Side-chain chemistry of a minibinder against Entamoeba peptidyl-tRNA hydrolase

A binder at this site on Entamoeba peptidyl-tRNA hydrolase faces two kinds of chemistry at once: exposed leucines and valines, which cannot hydrogen bond through their side chains, and neighbouring charged groups, which are costly to strip of water. Here a 66-residue minibinder is varied against that surface. All structures and binding outcomes below are computed, and none is measured.

Target sequence: MEYKMVLCVRNDIPMSIGKKCSQCAHAAIGCFQKAMEISPECIIEWENQGAKKVVVKIEDVKEFEVMKQTYEELGILYYEVVDAGRTEINPGTITVLGVGPGPTVLIDVVTGDKHLL

Starting binder sequence: MSKARKRVLEKFKKAAKEKGNEELAEQMAEILEEAEKGGPEEIKEAFREIAELVDENGVFDFSERQ

The predicted pose of the binder on its target:
């Protein structure tokens, strides 16, 4: 069964390309560390397959709440990146939702209609 | 069953039926129904089993978003 990680980047707030990259890196690390603790089999399968990562864009923060609720029900781990407010965005802003690693079909049933960043 | 879990199951069932695989749709529903008698870990395992069935039968594909 195929495994992947998806990084859902806010596209409705001002972030430079470099900021988006660093926030995605935070999300990937957060997902990995959480998966090492609670879903080690997902890490093993995902890494054996080449550690696939897909980056998609989100146009409304309200989408994150629906996604988190659904992934919680499916048992798919996620990690929120919260910006410290050192830049042009408000403190406490959620910038990226990292999802997985986990089964591609379970991740895609929720995020499959999102466009690539 | 929660609204979120029902919505996800319905998406997989619809995909299976569109491929003409009604038996798969019924099997997925039974797997989740049995798991609902247990707790969160049984639900998680049920969705993992459903995912394996969906993948093996090739009934769900979002490659167009790529």
């Amino acid at each position: 069964m195929e495994y992947k990680m998806v990084l859902c980047v806010r596209n409705d707030i001002p972030m430079s390309i470099g900021k988006k990259c660093s926030q995605c890196a935070h999300a990937a690390i957060g997902c990995f560390q959480k998966a090492m603790e609670i879903s080690p089999e997902c890490i093993i399968e995902w890494e054996n397959q080449g550690a696939k990562k897909v980056v998609v864009k989100i146009e409304d923060v309200k989408e994150f709440e629906v996604m988190k609720q659904t992934y919680e029900e499916l048992g798919i781990l996620y990690y929120e990146v919260v910006d410290a407010g050192r830049t042009e965005i408000n403190p406490g802003t959620i910038t990226v939702l990292g999802v997985g690693p986990g089964p591609t079909v379970l991740i895609d049933v929720v995020t499959g209609d999102k466009h690539l960043l | 069953m929660s609204k979120a879990r029902k919505r996800v199951l319905e998406k997989f069932k619809k995909a299976a039926k569109e491929k003409g695989n009604e038996e798969l749709a019924e099997q997925m529903a039974e797997i989740l129904e049995e798991a609902e008698k247990g707790g969160p870990e049984e639900i998680k395992e049920a969705f993992r089993e459903i995912a394996e069935l969906v993948d093996e039968n090739g009934v769900f594909d979002f490659s167009e978003r790529q």

The binder approaches with helix 1, helix 3 and its C-terminal loop. Each round makes substitutions in the best design so far, called the parent, and is judged against it.

The first round changes arginine 65 to asparagine, and predicted binding is about the same. In the binder's loop, Arg65 forms a salt bridge with target Asp108 but lies near the positive Lys4. Asparagine instead meets target Val56 and Leu116 and hydrogen bonds to the Thr111 backbone, apparently an even exchange. The starting design remains the parent.

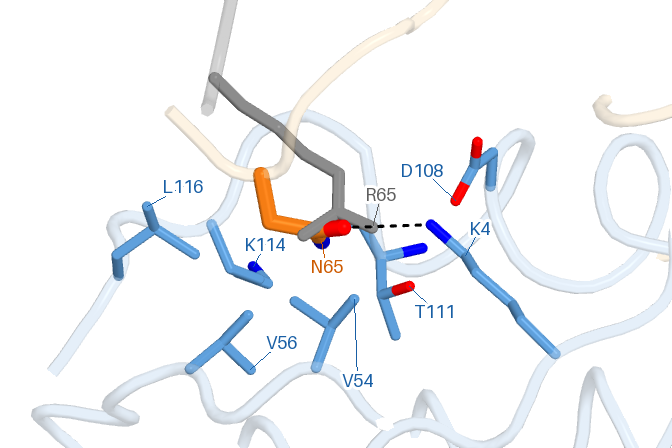
Arginine 65 to asparagine near target Lys4, Asp108 and Thr111, with the old side chain gray, the new one orange and target residues blue. Each close-up shows one of several predicted models, with close polar atoms joined by dashes; the text counts only contacts that most of the models share.

Changing arginine 7 to glutamate and valine 8 to isoleucine, both in helix 1, also leaves predicted binding level. Arg7 only grazes target Thr70, and glutamate finds no lasting partner. Isoleucine keeps valine's contacts with target Leu74 and Val109 and adds Thr70, suggesting room for another carbon. Neither substitution is kept.

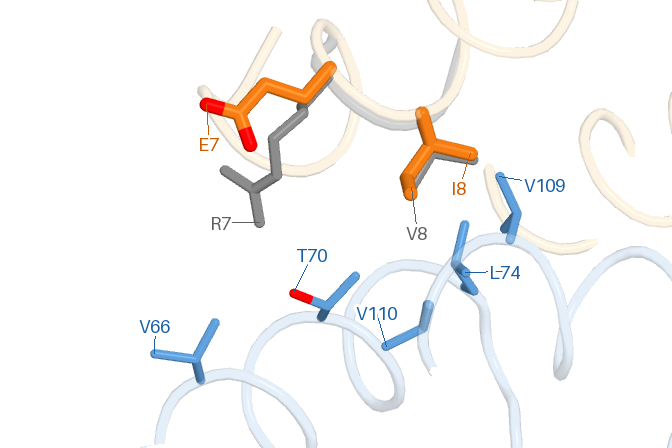
Arginine 7 to glutamate and valine 8 to isoleucine, with target Thr70, Leu74 and Val109.

Valine 8 to threonine is predicted to weaken binding. Threonine still rests against target Leu74 and Val109, although binder Lys11 loses its packing against Val109. Since threonine has nearly valine's shape, the likely cost is a hydroxyl placed among hydrocarbon side chains. Valine stays.

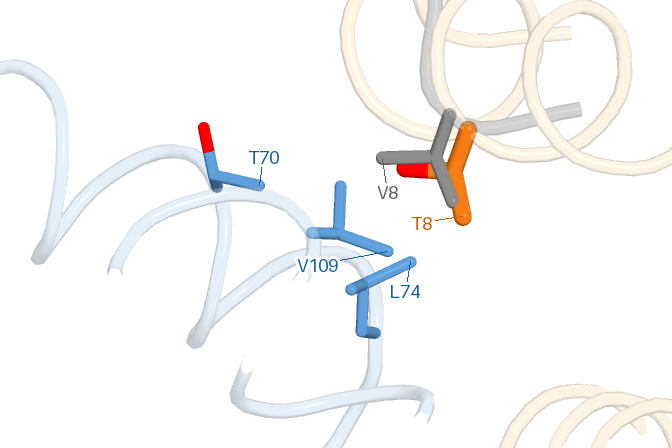
Valine 8 to threonine, with target Thr70, Leu74 and Val109.

With alanine 51 to leucine and aspartate 55 to glutamate, the design is expected to be a much weaker binder. In the parent, these helix 3 residues touch target Leu106 and Met1, respectively, whereas the variant cannot be placed reliably. Leucine may crowd a close approach, but this round cannot separate the substitutions, and both are dropped.

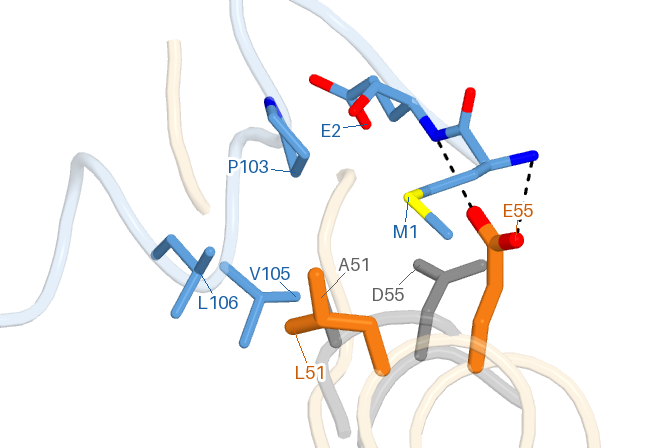
Alanine 51 to leucine and aspartate 55 to glutamate, with target Met1, Val105 and Leu106.

The combination of phenylalanine 12 to tyrosine and phenylalanine 47 to leucine underperforms in silico and is discarded. On helix 1, Phe12 covers target Val105, Leu106 and Val109; tyrosine hydrogen bonds to the backbone of the first two but gives up packing against Leu106. On helix 3, leucine keeps target Leu74 and likewise loses Leu106. Uncovering that residue may be the cost, though binder Arg5 also loses its salt bridge to target Glu73.

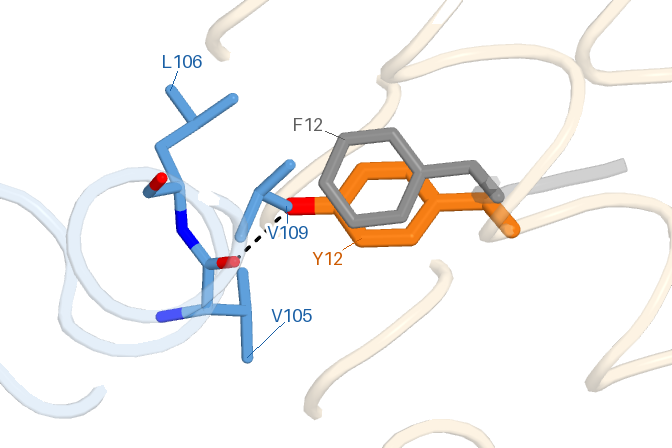
Phenylalanine 12 to tyrosine, with target Val105, Leu106 and Val109.

Glutamate 52 to asparagine makes little difference to predicted binding. The helix 3 glutamate lies against target Met1, which the shorter amide scarcely reaches. That contact and the negative charge seem dispensable, and the parent is unchanged.

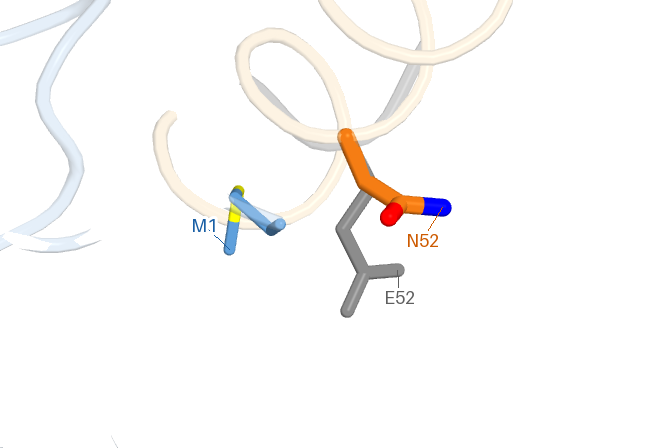
Glutamate 52 to asparagine, with target Met1.

Together, arginine 5 to phenylalanine and isoleucine 43 to glutamate are predicted to weaken binding greatly. No dependable complex emerges, so only the parent offers clues. Phenylalanine cannot reproduce the salt bridge from helix 1 to target Glu73, and glutamate on helix 3 would bring a negative charge near the same acid. Either could be responsible, and neither is retained.

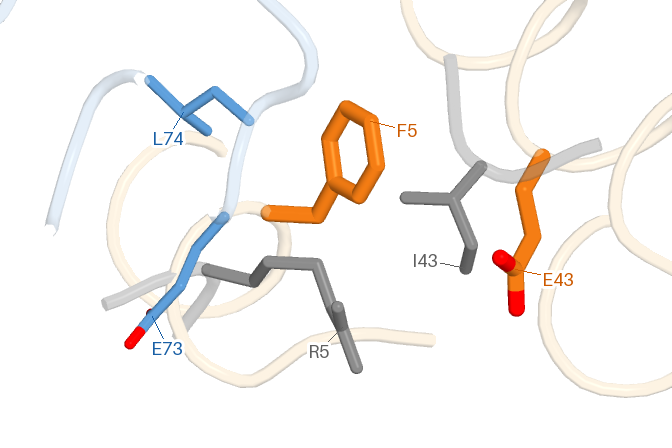
Arginine 5 to phenylalanine and isoleucine 43 to glutamate, with target Glu73 and Leu74.

A variant carrying only phenylalanine 12 to asparagine is predicted to bind far worse and is rejected. The ring that spans target Val105, Leu106 and Val109 becomes a small polar amide, and the binder's position becomes uncertain. Nonpolar coverage here appears central to the interface.

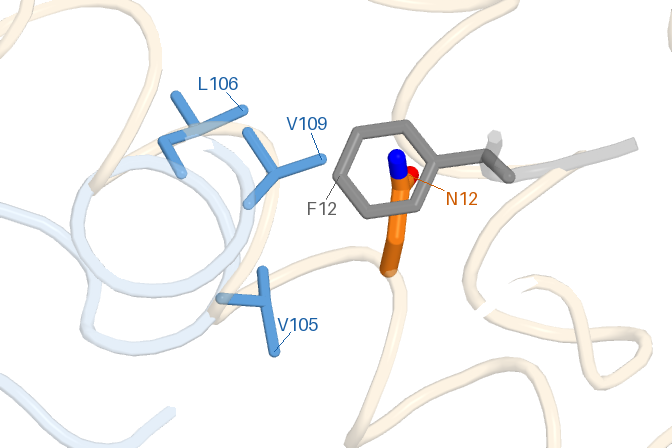
Phenylalanine 12 to asparagine, overlaid on the parent's pose, with target Val105, Leu106 and Val109.

Phenylalanine 47 to asparagine also underperforms severely in silico. Phe47 bridges Leu74 and Leu106, on separate target helices, and without it no convincing arrangement is found. Asparagine is probably too short and polar to join two leucines, so the ring stays.

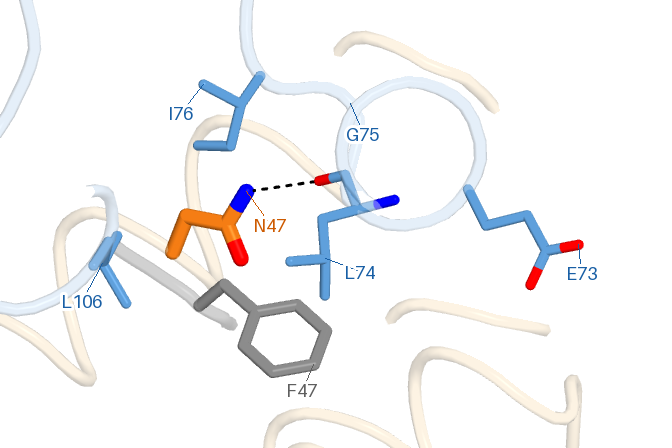
Phenylalanine 47 to asparagine, with target Leu74, Gly75 and Leu106.

The next round pairs alanine 51 to tyrosine with phenylalanine 60 to asparagine, and is expected to give a far weaker binder. Tyrosine still touches target Leu106, while loop residue 60 leaves target Asp108 and Val109 for Val105. Helix 1 contacts also rearrange, and binder Arg5 loses its salt bridge. Added bulk, a lost ring or both may disturb the fit, and the pair is set aside.

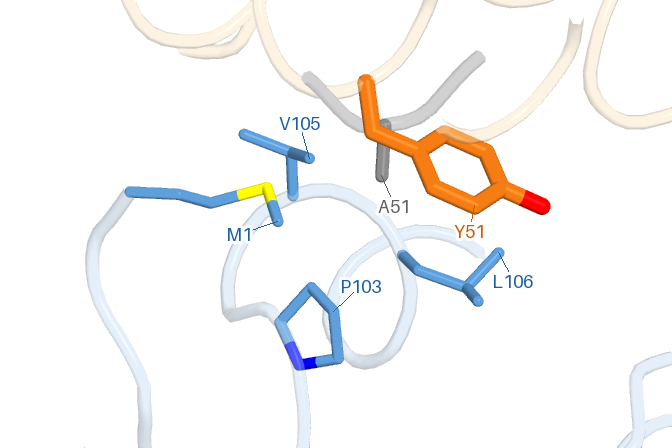
Alanine 51 to tyrosine, with target Met1, Val105 and Leu106.

Lysine 44 to isoleucine with phenylalanine 47 to valine is predicted to weaken binding. Lys44, on helix 3, rests on target Gly75, which isoleucine only brushes. Valine still reaches target Leu74 and Leu106, but presumably covers them less fully than a ring. The separate costs are unresolved, and the parent stands.

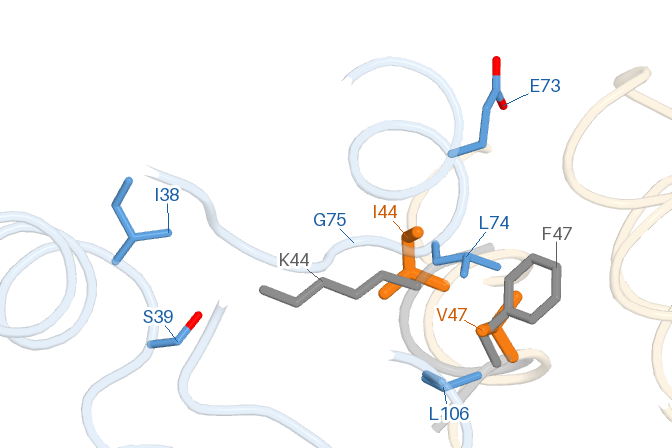
Lysine 44 to isoleucine and phenylalanine 47 to valine, with target Leu74, Gly75 and Leu106.

After changing phenylalanine 62 to serine and glutamine 66 to serine, the design is predicted to bind worse. Residue 62 loses target Asp108 and Gly112, residue 66 almost loses target Leu116, and binder Phe60 comes away from target Val109. The two serines probably give the loop too little surface to lie against the target, and they are not adopted.

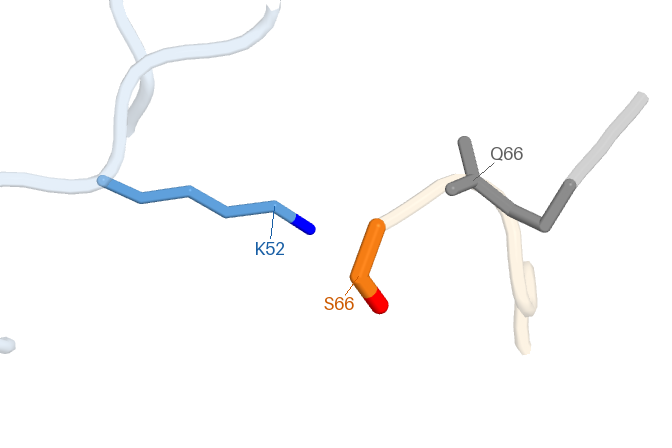
Glutamine 66 to serine near target Lys52, with the parent overlaid on the new pose.

The pairing of aspartate 55 to isoleucine and arginine 65 to isoleucine underperforms in silico. Ile55 keeps target Met1 and adds Val105, but Ile65 gives up the salt bridge to target Asp108 and makes no stable contact. Asparagine earlier replaced that bridge with other interactions, so their absence may matter here, although position 55 could contribute. Both are discarded.

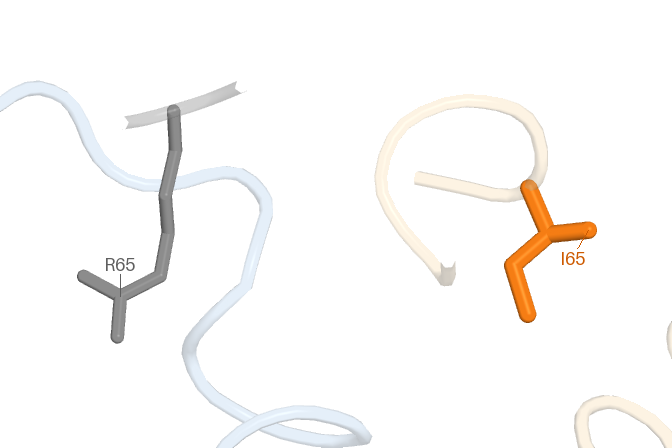
Arginine 65 to isoleucine, with the parent overlaid on the new pose.

Alanine 15 to serine is predicted to strengthen binding, and this variant becomes the parent. Neither side chain at this helix 1 position touches the target consistently. Binder Phe62 gains a contact with target Asp113, but the contacts do not explain how serine helps.

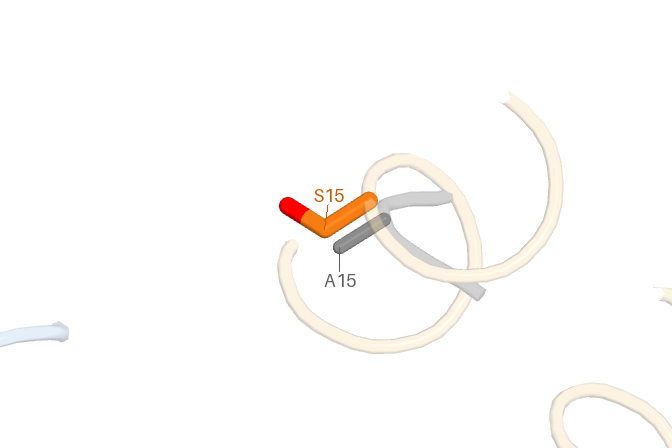
Alanine 15 to serine in the binder.

With proline 40 to glutamate and aspartate 55 to glutamate, the design is expected to be a stronger binder, and both are carried forward. In the Ser15 parent, Asp55 only skims the target; the longer glutamate lies against target Met1 and hydrogen bonds to the Glu2 backbone, despite that residue's negative charge. Glu40 replaces a noncontacting helix 3 proline and sits near another acid, target Glu73. Extra reach at 55 is a plausible cause, but neither substitution is isolated. Its tolerance here also points to Leu51 as the earlier liability.

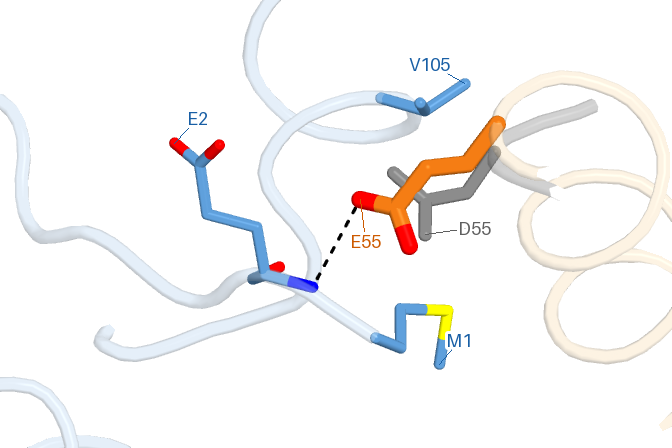
Aspartate 55 to glutamate, with target Met1, Glu2 and Val105.

Alanine 51 to lysine with glutamate 55 to glutamine is predicted to weaken binding sharply. Ala51 sits against target Val105 and Leu106, whereas lysine contacts target Leu74 and hydrogen bonds to its backbone, and the whole binder shifts. Glutamine keeps target Met1 but loses the Glu2 hydrogen bond. A long charged chain may not fit where alanine does, though the effects are confounded. Neither is kept.

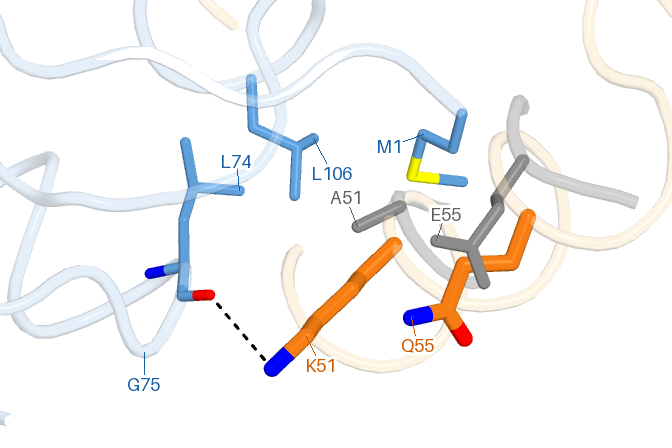
Alanine 51 to lysine and glutamate 55 to glutamine near target Met1, Leu74 and Leu106, with the parent overlaid on the new pose.

A design with arginine 5 to phenylalanine and alanine 51 to serine is predicted to bind far worse and is dropped. It has no well-defined placement. Phenylalanine cannot supply arginine's salt bridge or its hydrogen bond to the target Glu73 backbone, and serine would set a hydroxyl beside target Val105 and Leu106. Both Phe5 variants fare badly, so serine itself may or may not be harmful.

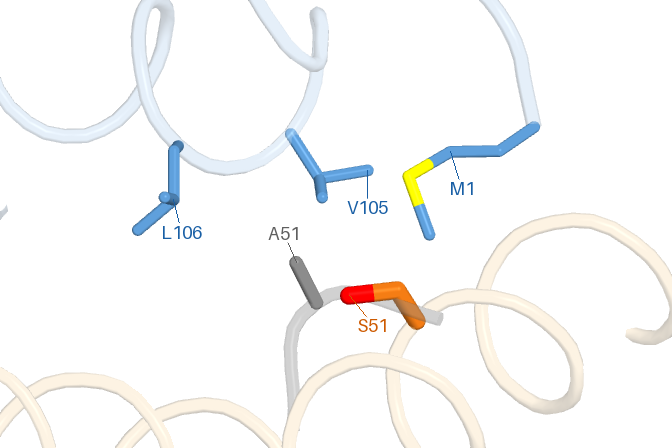
Alanine 51 to serine, with target Met1, Val105 and Leu106.

Arginine 48 to glutamate performs on a par with the parent in silico and is not adopted. Although this helix 3 arginine hydrogen bonds to target Tyr3 in the starting design, here either side chain makes only glancing contact with target Met1 and Leu106. That may be why reversing the charge is tolerated.

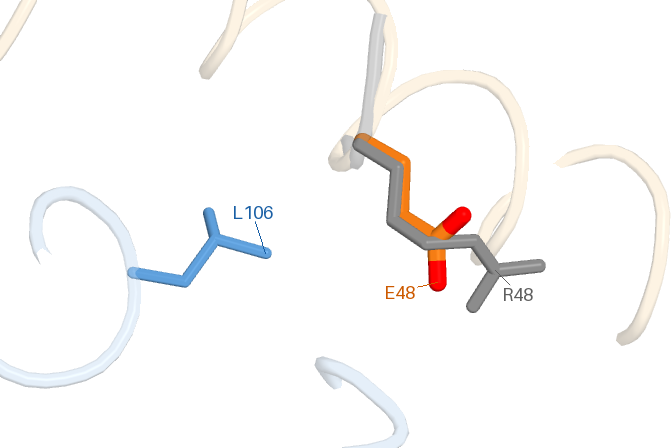
Arginine 48 to glutamate, with target Leu106.

Phenylalanine 62 to tyrosine leaves predicted binding essentially unchanged. Both rings lie across target Asp108, Gly112 and Asp113, suggesting that the shared aromatic surface matters more than the hydroxyl. Phenylalanine is retained.

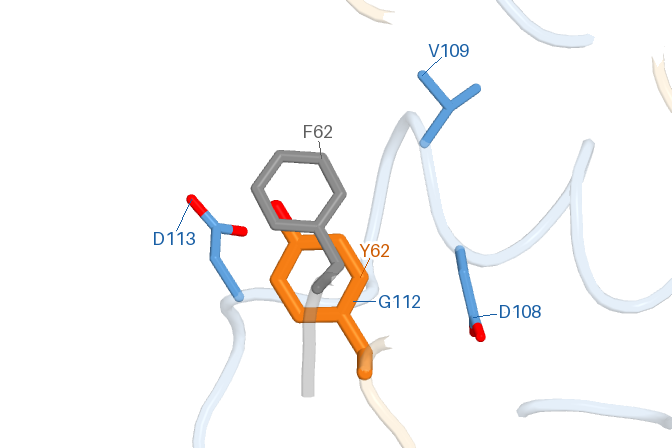
Phenylalanine 62 to tyrosine, with target Asp108, Gly112 and Asp113.

The best design overall carries alanine 15 to serine, proline 40 to glutamate and aspartate 55 to glutamate. It is predicted to bind far better than the starting design, with a confidently modelled interface.

Final binder sequence: MSKARKRVLEKFKKSAKEKGNEELAEQMAEILEEAEKGGEEEIKEAFREIAELVEENGVFDFSERQ

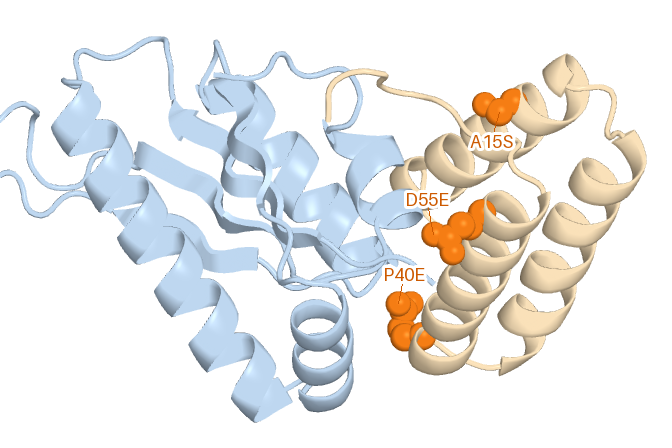
The final complex, with the target pale blue, the binder pale orange and side chains that differ from the start as orange spheres.

The predictions favor a binder that covers target Leu74, Val105, Leu106 and Val109 with nonpolar side chains. The clearest evidence is for binder Phe12 and Phe47, supported by valine or isoleucine at 8. Alanine is the safest choice at 51, although every replacement there comes with a second substitution.

Around this core, paired substitutions more tentatively favor Arg5 against target Glu73, glutamate at 55 reaching the target's N-terminus, and rings at 60 and 62, with tyrosine acceptable at 62. They also support Gln66, which in the final model hydrogen bonds to target Lys4 and the backbone of Thr111, Gly112 and Lys114. Binder Ser15 is favored without a clear structural reason, Glu40's own contribution is unknown, and positions 7, 48 and 52 tolerate the changes tried. What the predictions chiefly advise against is polar side chains in the core, smaller replacements for the rings, bulk at 51, and losing a salt bridge with nothing to take its place.